Client: The target is a toxin from an Alphaproteobacteria bacterium, possibly a single domain of it: MTKFNVIVSPRAKRDLKDIYAYTLQSWGEKKADSYLSNIKTSFLQLLDNPKIGRERLDVQSNLRSLHVEKHVIFYKINDSVIYVLGVLHCRMDVMNYFPSSRE

The starting minibinder is: SERKLRAVLEFFDILFGVDPDSGLTDEQIAEIHKKYSAKVIKYVEENPNASVGRLAFYVLEVMEEVYKEMERVRKENQQ

Folding the sequences together gives this model.
């Protein structure tokens, strides 16, 4: 069985902290717990089937997305590693989060 | 409870994922994992009334310490 690892970027970790803090403040602890549990489940789904997310060539090469409730997990696969780059609210402009590759 | 602890440790293990090109040995990774998983276990035991979500937030904070430790060890390996 090919075993994948998930690497959650510092920015994605910050996204998760912000989501929890906002959800707790807005809708209380029970809702925040449920949301974080759903995010955890999504990461387990990626480990089991890394290609489950939609390809996002409109944004960047090798970028994939997976919806979870009102958020979208953006990630890349390289070898046996899943790199979670961000967790954005579905109403956010993805192009502002992932600016063009032009420096 | 045991179910709560299992859920929190599963989250820790997911976040603990180490890049194959980390510059750390398997033994070094295992030692860091053991140290910080023990820290998470202790926190859960000390906070029996905390929700899974609050404990998961703590895990996110612990991961900041984990990354600092991994960076320190990686630099030592280069010297």
């Amino acid at each position: 069985m090919t075993k994948f690892n998930v690497i959650v970027s510092p920015r994605a970790k910050r996204d998760l902290k912000d989501i929890y803090a906002y959800t707790l403040q807005s809708w209380g602890e029970k809702k925040a717990d449920s949301y974080l549990s759903n995010i955890k489940t999504s990461f387990l789904q990626l480990l089991d089937n890394p290609k489950i997310g939609r390809e996002r060539l409109d944004v960047q090469s090798n970028l994939r997305s997976l919806h979870v409730e009102k958020h979208v997990i953006f990630y890349k696969i390289n070898d046996s590693v899943i790199y979670v780059l961000g967790v954005l609210h579905c109403r956010m402009d993805v192009m502002n989060y992932f600016p063009s590759s032009r420096e | 409870s045991e179910r709560k602890l299992r859920a929190v440790l599963e989250f820790f293990d997911i976040l603990f994922g180490v890049d194959p090109d980390s510059g750390l040995t398997d033994e070094q990774i295992a030692e860091i994992h053991k140290k910080y998983s023990a820290k998470v276990i202790k926190y859960v035991e000390e906070n029996p009334n905390a929700s899974v979500g609050r404990l998961a937030f703590y895990v996110l904070e612990v991961m900041e310490e984990v990354y600092k430790e991994m960076e320190r060890v990686r630099k030592e390996n280069q010297q």

Consultant: All structures and binding changes here are computed, and none is confirmed by measurement.

Client: What's the predicted effect of D to G at binder position 19?

Consultant: Negative. D19 sits in a binder loop, resting against and hydrogen bonding to the target's Y83. Glycine removes that side chain and may loosen the loop, though the mutant's placement is too uncertain to tell. The starting design remains the parent.

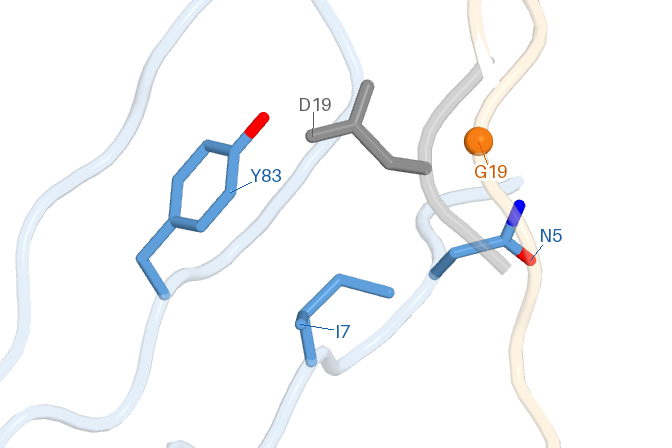
D to G at position 19, overlaid on the parent's pose near target N5, I7 and Y83, with the old side chain gray, the new orange and target residues blue. Throughout, dashed lines are the polar contacts of just the one model drawn; only those that persist from model to model count as bonds in the text.

Client: Up, down or flat: predicted binding after F to Y at position 57?

Consultant: Up. Both rings lie against the target's K17 and Y20 from the binder's third helix. The added hydroxyl may suit these partly polar neighbors, but no new contact explains the gain. This mutant becomes the parent.

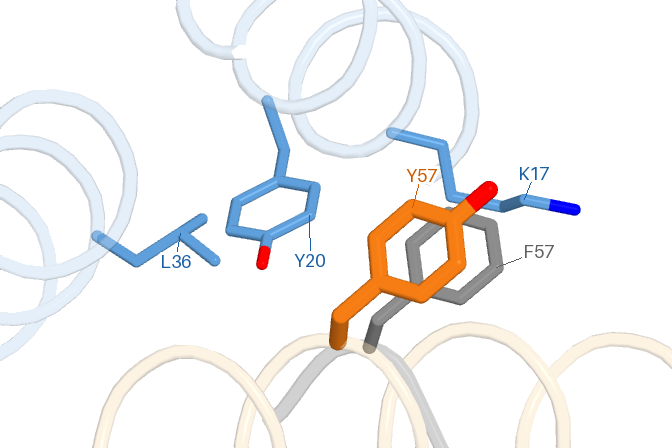
F to Y at position 57, with target K17, Y20 and L36.

Client: Is V to T at position 18, with E to D at position 61, bad news for predicted binding?

Consultant: Yes, it suffers. In the loop, V18 grazes target I7, whereas T18 makes a backbone hydrogen bond to target N5. On helix 3, D61 turns a marginal contact with target K17 into a salt bridge. However, binder D19 loses its packing with target Y83, and binder Y67 with target P10. Those losses may outweigh the new bonds, but neither substitution can be singled out.

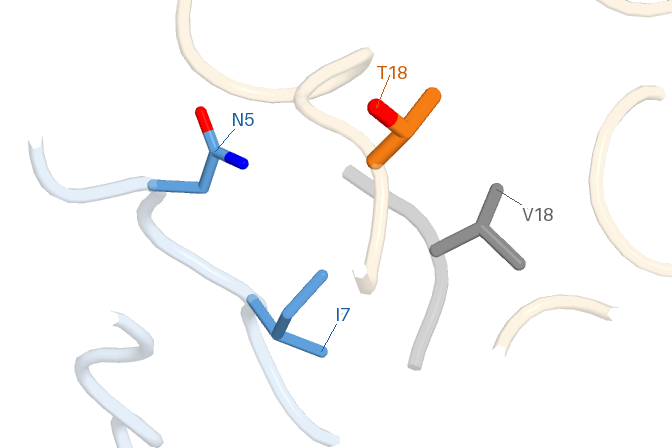
V to T at position 18, with target N5 and I7.

Client: Is predicted binding stronger or weaker with E to A at position 64 and Y to F at position 67?

Consultant: Neither; about equal. Both are on helix 3. Alanine gives up E64's packing and salt bridge with target K17, while F67 meets target P10 as tyrosine does. The bridge looks dispensable, though the other substitution or shifted contacts around target E29 and D33 could compensate. The parent stays.

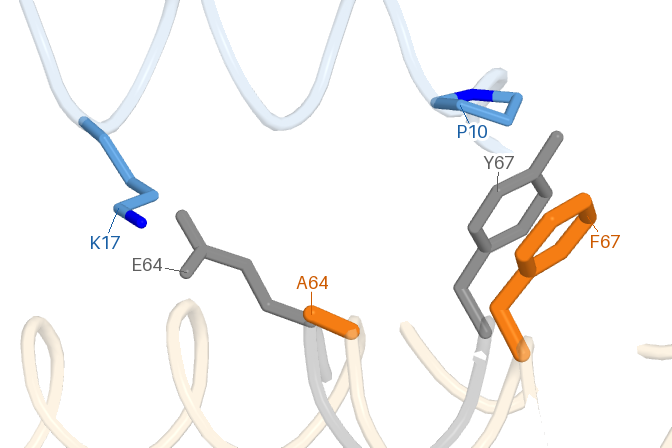
E to A at position 64 and Y to F at position 67, with target P10 and K17.

Client: How do L to A at position 15 and R to K at position 54 affect predicted binding?

Consultant: Very negatively. L15, on helix 1, nestles against target V8 and K13, with a backbone hydrogen bond to the latter. R54, on helix 3, has a backbone hydrogen bond with target D33. The mutant cannot be placed reliably. Lost hydrophobic bulk at 15 is a plausible cause, but the lysine may contribute.

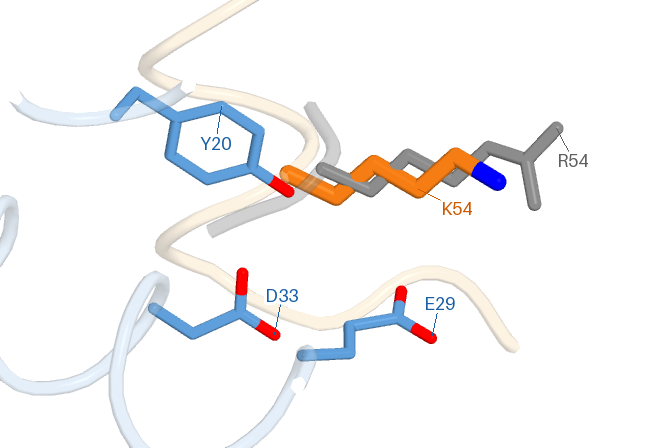
R to K at position 54, with target Y20, E29 and D33.

Client: Which way does predicted binding go after L to K at position 60?

Consultant: Sharply down. From helix 3, L60 fits against target L16 and the hydrocarbon stems of target K13 and K17. The mutant has no dependable bound arrangement, probably because it puts a positive charge in a greasy spot between lysines.

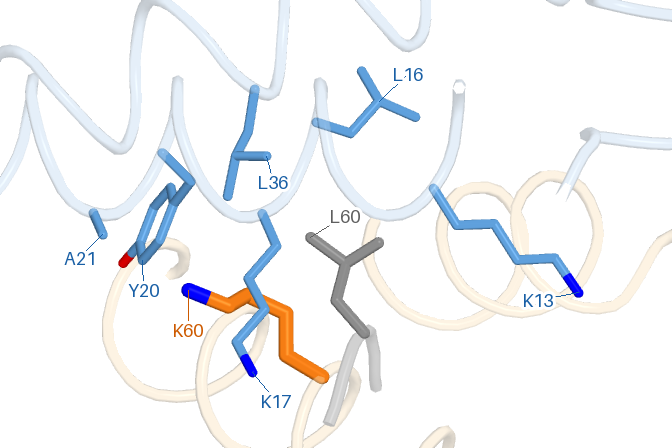
L to K at position 60, with target K13, L16, K17, Y20, A21 and L36.

Client: Does predicted binding suffer with L to G at position 15 and M to F at position 63?

Consultant: Yes, badly, and the model settles on no convincing complex. Glycine removes the side chain that meets target V8 and K13, and may destabilize helix 1. On helix 3, a rigid ring replaces the flexible M63 beside target K13. Either could hurt, although both mutants that shrink L15 fare poorly.

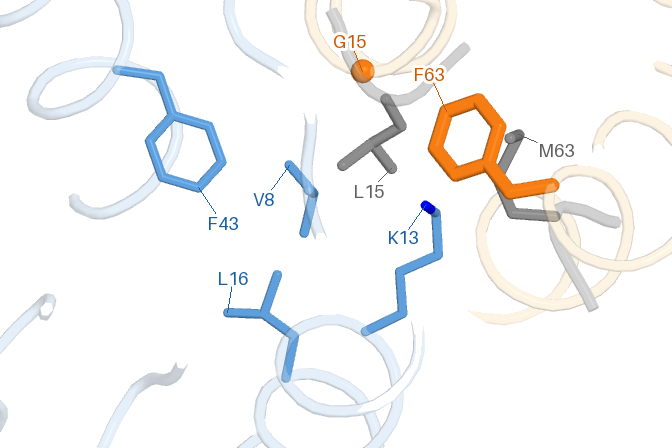
L to G at position 15 and M to F at position 63, with target V8, K13, L16 and F43.

Client: Stronger or weaker: predicted binding with L to I at position 60?

Consultant: Much weaker. Isoleucine still reaches target K13, L16 and K17, and only binder R54's backbone hydrogen bond to target D33 disappears, so the contacts hardly explain the drop. Branching next to the backbone may suit the site or the helix less well.

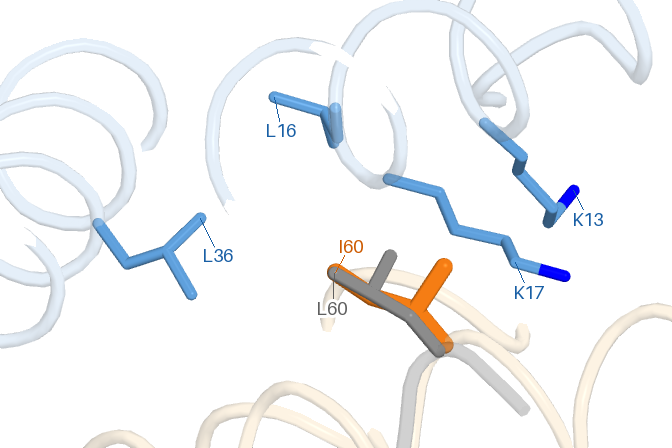
L to I at position 60, with target K13, L16, K17 and L36.

Client: What's the predicted effect of M to G at position 63?

Consultant: Neutral. Methionine's packing against target K13 dwindles to almost nothing, while contacts near the start of helix 3 rearrange, with binder R54's backbone hydrogen bond moving from target D33 to Y20. The methionine seems to contribute little, but the parent keeps it.

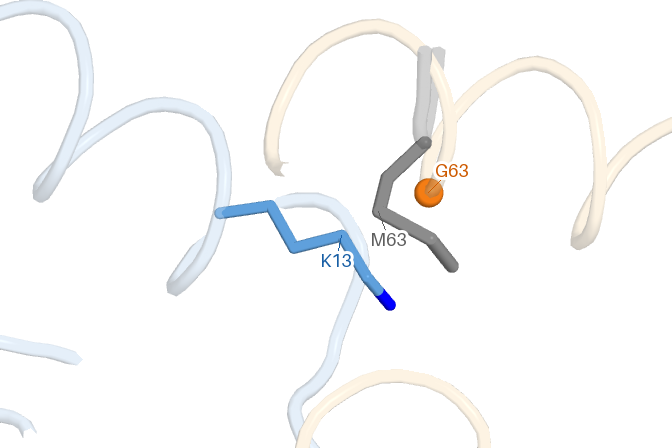
M to G at position 63, with target K13.

Client: Up, down or flat: predicted binding after E to P at position 64?

Consultant: Far down. Proline loses the packing and salt bridge with target K17, but so does alanine in a mutant that holds level. The likelier cause is distortion of helix 3, since proline cannot donate a backbone hydrogen bond. Packing against target P10 and Y83 also disappears.

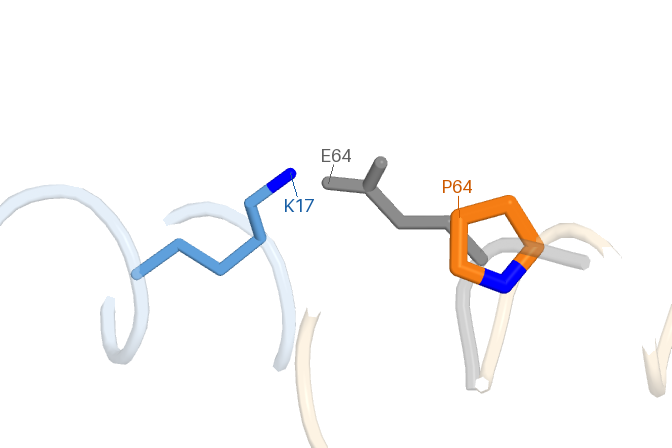
E to P at position 64, with target K17.

Client: Is Y to D at position 67 bad news for predicted binding?

Consultant: No, good news: it rises. Aspartate keeps tyrosine's contact with target P10 and adds a salt bridge to target K13. That charge pairing probably explains the gain, despite the loss of binder R54's backbone bond to target D33. This is the new parent, carrying Y57 and D67.

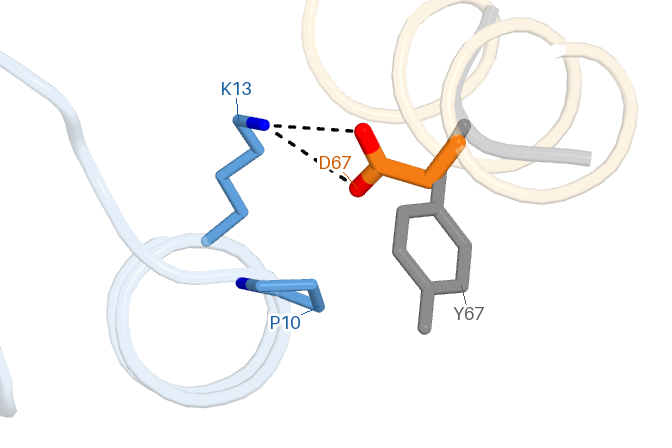
Y to D at position 67, with target P10 and K13.

Client: Is Y to Q at position 57 predicted to bind more strongly or more weakly?

Consultant: More weakly. Glutamine keeps contact with target Y20 but loses target K17. A broad aromatic ring apparently spans both in a way that a slender polar chain cannot.

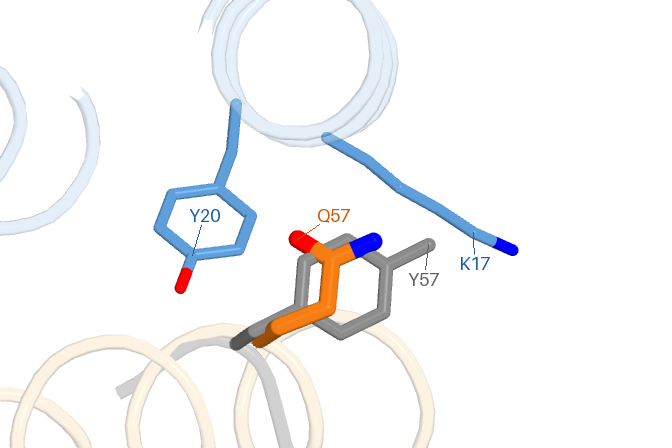
Y to Q at position 57, with target K17 and Y20.

Client: What does L to Y at position 60 do to predicted binding?

Consultant: It lowers it greatly. Tyrosine retains target L16 and K17 but loses target K13, as does binder L15. Binder A56 gains contact with target L36, which suggests that the larger ring shifts the fit.

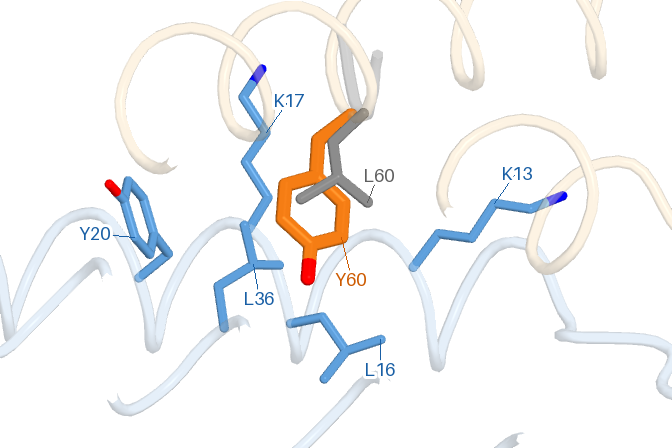
L to Y at position 60, with target K13, L16, K17, Y20 and L36.

Client: Where does predicted binding go after E to Q at position 61?

Consultant: Down. Both side chains only skim target K17, but removing a negative charge may weaken attraction to it. Binder L15 and L60 also lose target K13, and binder S51 loses its hydrogen bond to target D33. New packing around target Y20 and L36 evidently doesn't compensate.

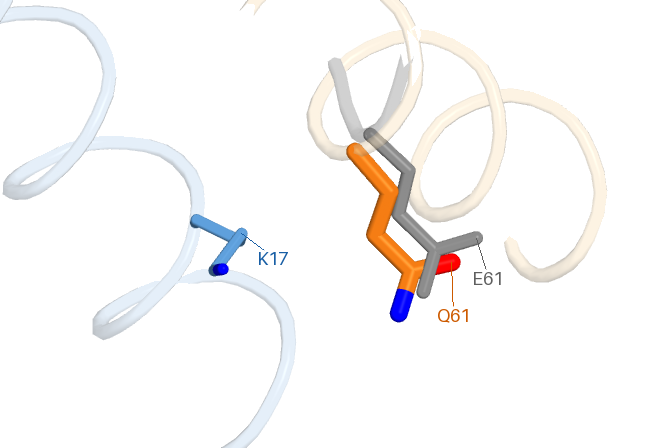
E to Q at position 61, with target K17.

Client: Does E to Y at position 10, with E to D at position 64, hurt predicted binding?

Consultant: Yes, severely. On helix 1, E10 lies along target K40 and forms a salt bridge with it; tyrosine trades both for contact with target L44. D64 keeps the bridge to target K17 but loses the packing, and binder L15 and D67 lose packing too. I suspect the broken K40 pairing, though aspartate is also a poorer helix former and the effects aren't separated.

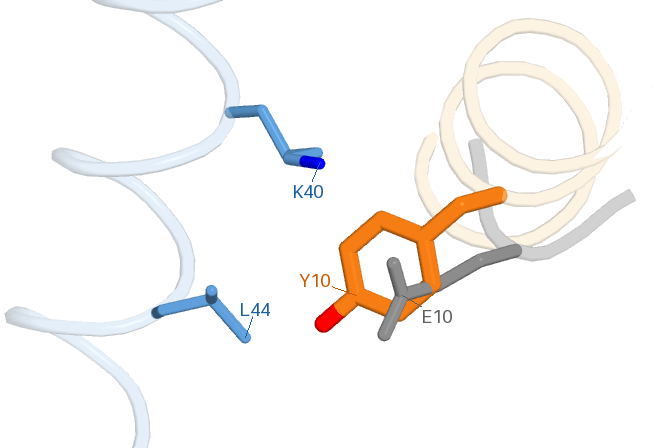
E to Y at position 10, with target K40 and L44.

Client: Stronger or weaker: predicted binding with L to E at position 15?

Consultant: Much weaker. Glutamate forms a salt bridge with target K13 but gives up leucine's packing on target V8 and K13 and its backbone hydrogen bond. The binder's loop also loses packing with target V81 and Y83. A charge pair seems a poor exchange for hydrophobic contact here.

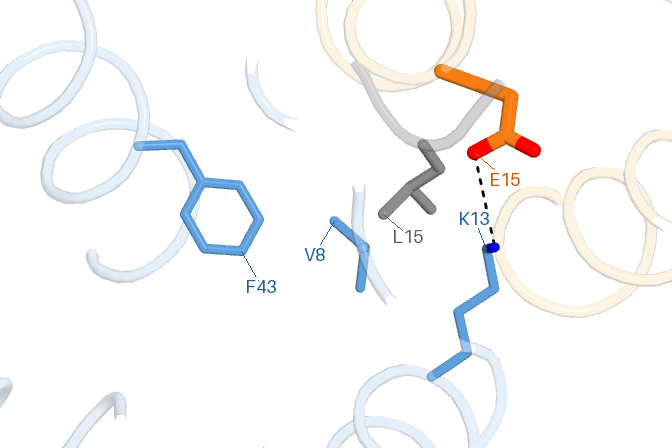
L to E at position 15, with target V8, K13 and F43.

Client: What's the predicted effect of L to Q at position 60?

Consultant: Strongly negative. Leucine's fit against target K13, L16 and K17 gives way to a complex too uncertain to interpret. With lysine, isoleucine and tyrosine also faring poorly, the site seems to need both leucine's hydrophobicity and its shape.

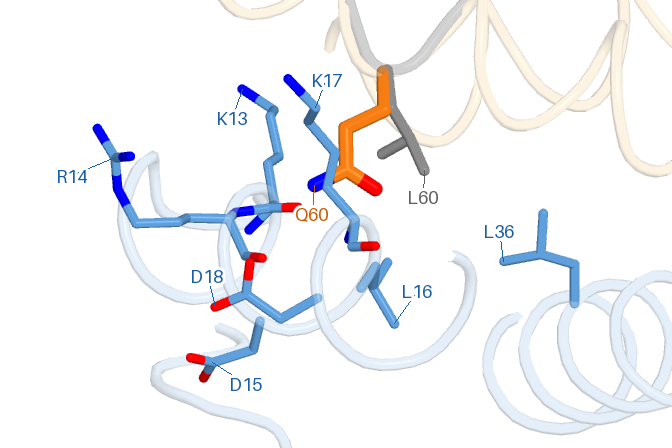
L to Q at position 60, overlaid on the parent's pose near target K13, L16, K17 and L36.

Client: Up, down or flat: predicted binding after E to L at position 2 and L to F at position 15?

Consultant: Up. Position 2, early in helix 1, has no lasting target contact either way. F15 keeps target V8 and the backbone bond to target K13, and trades packing on that lysine for target L16 and F43. Binder F11 also gains target L36. Fuller coverage of this hydrophobic patch is the likely reason, although F15 isn't tested alone. Both substitutions enter the parent.

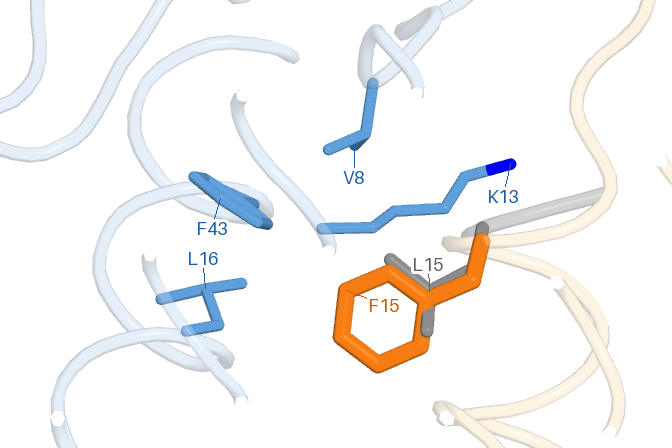
L to F at position 15, with target V8, K13, L16 and F43.

Client: Is K to N at position 34, with A to E at position 56, bad news for predicted binding?

Consultant: No, it's neutral news. Position 34, on helix 2, makes no sustained target contact before or after. On helix 3, A56 just brushes target L36, while E56 forms a salt bridge with target K40. That and other small gains may be offset by binder F15's lost backbone bond and L60's lost packing, both with target K13. The parent stays.

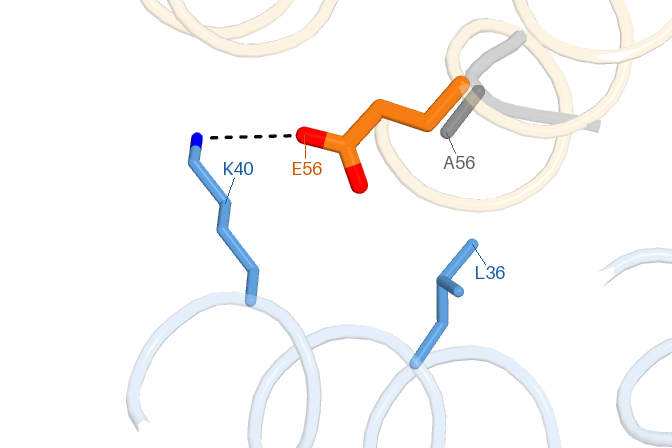
A to E at position 56, with target L36 and K40.

Client: Which design is best overall?

Consultant: That parent, which carries L2, F15, Y57 and D67. It has a confidently modelled interface and is predicted to bind far better than the start: SLRKLRAVLEFFDIFFGVDPDSGLTDEQIAEIHKKYSAKVIKYVEENPNASVGRLAYYVLEVMEEVDKEMERVRKENQQ

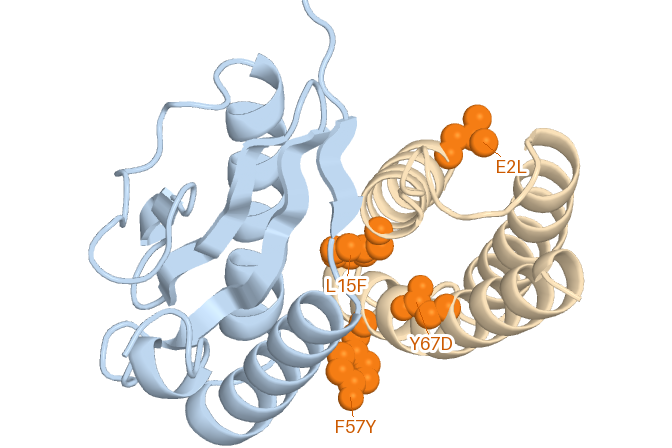
The final complex, with the target pale blue, the binder pale orange and side chains that differ from the start as orange spheres.

Client: What does this target want from a binder?

Consultant: The predictions favor a closely fitted hydrophobic center on binder helices 1 and 3. That means leucine at 60, against target K13, L16 and K17, and a large hydrophobe at 15, with phenylalanine reaching target V8, L16 and F43. Position 57 favors an aromatic ring, preferably tyrosine, across target K17 and Y20. Binder F11 and I14 add packing near target K40, but are never varied.

Around that center, the predictions favor acidic side chains near the target's lysines: D67 for K13, E61 near K17 and, less certainly, E10 for K40. The binder's loop does better with D19 than with glycine, while M63 and the E64 salt bridge look more expendable.

They disfavor reshaping position 60, putting a small or charged residue at 15, and placing proline within helix 3. An extra salt bridge appears to help only when the central packing survives.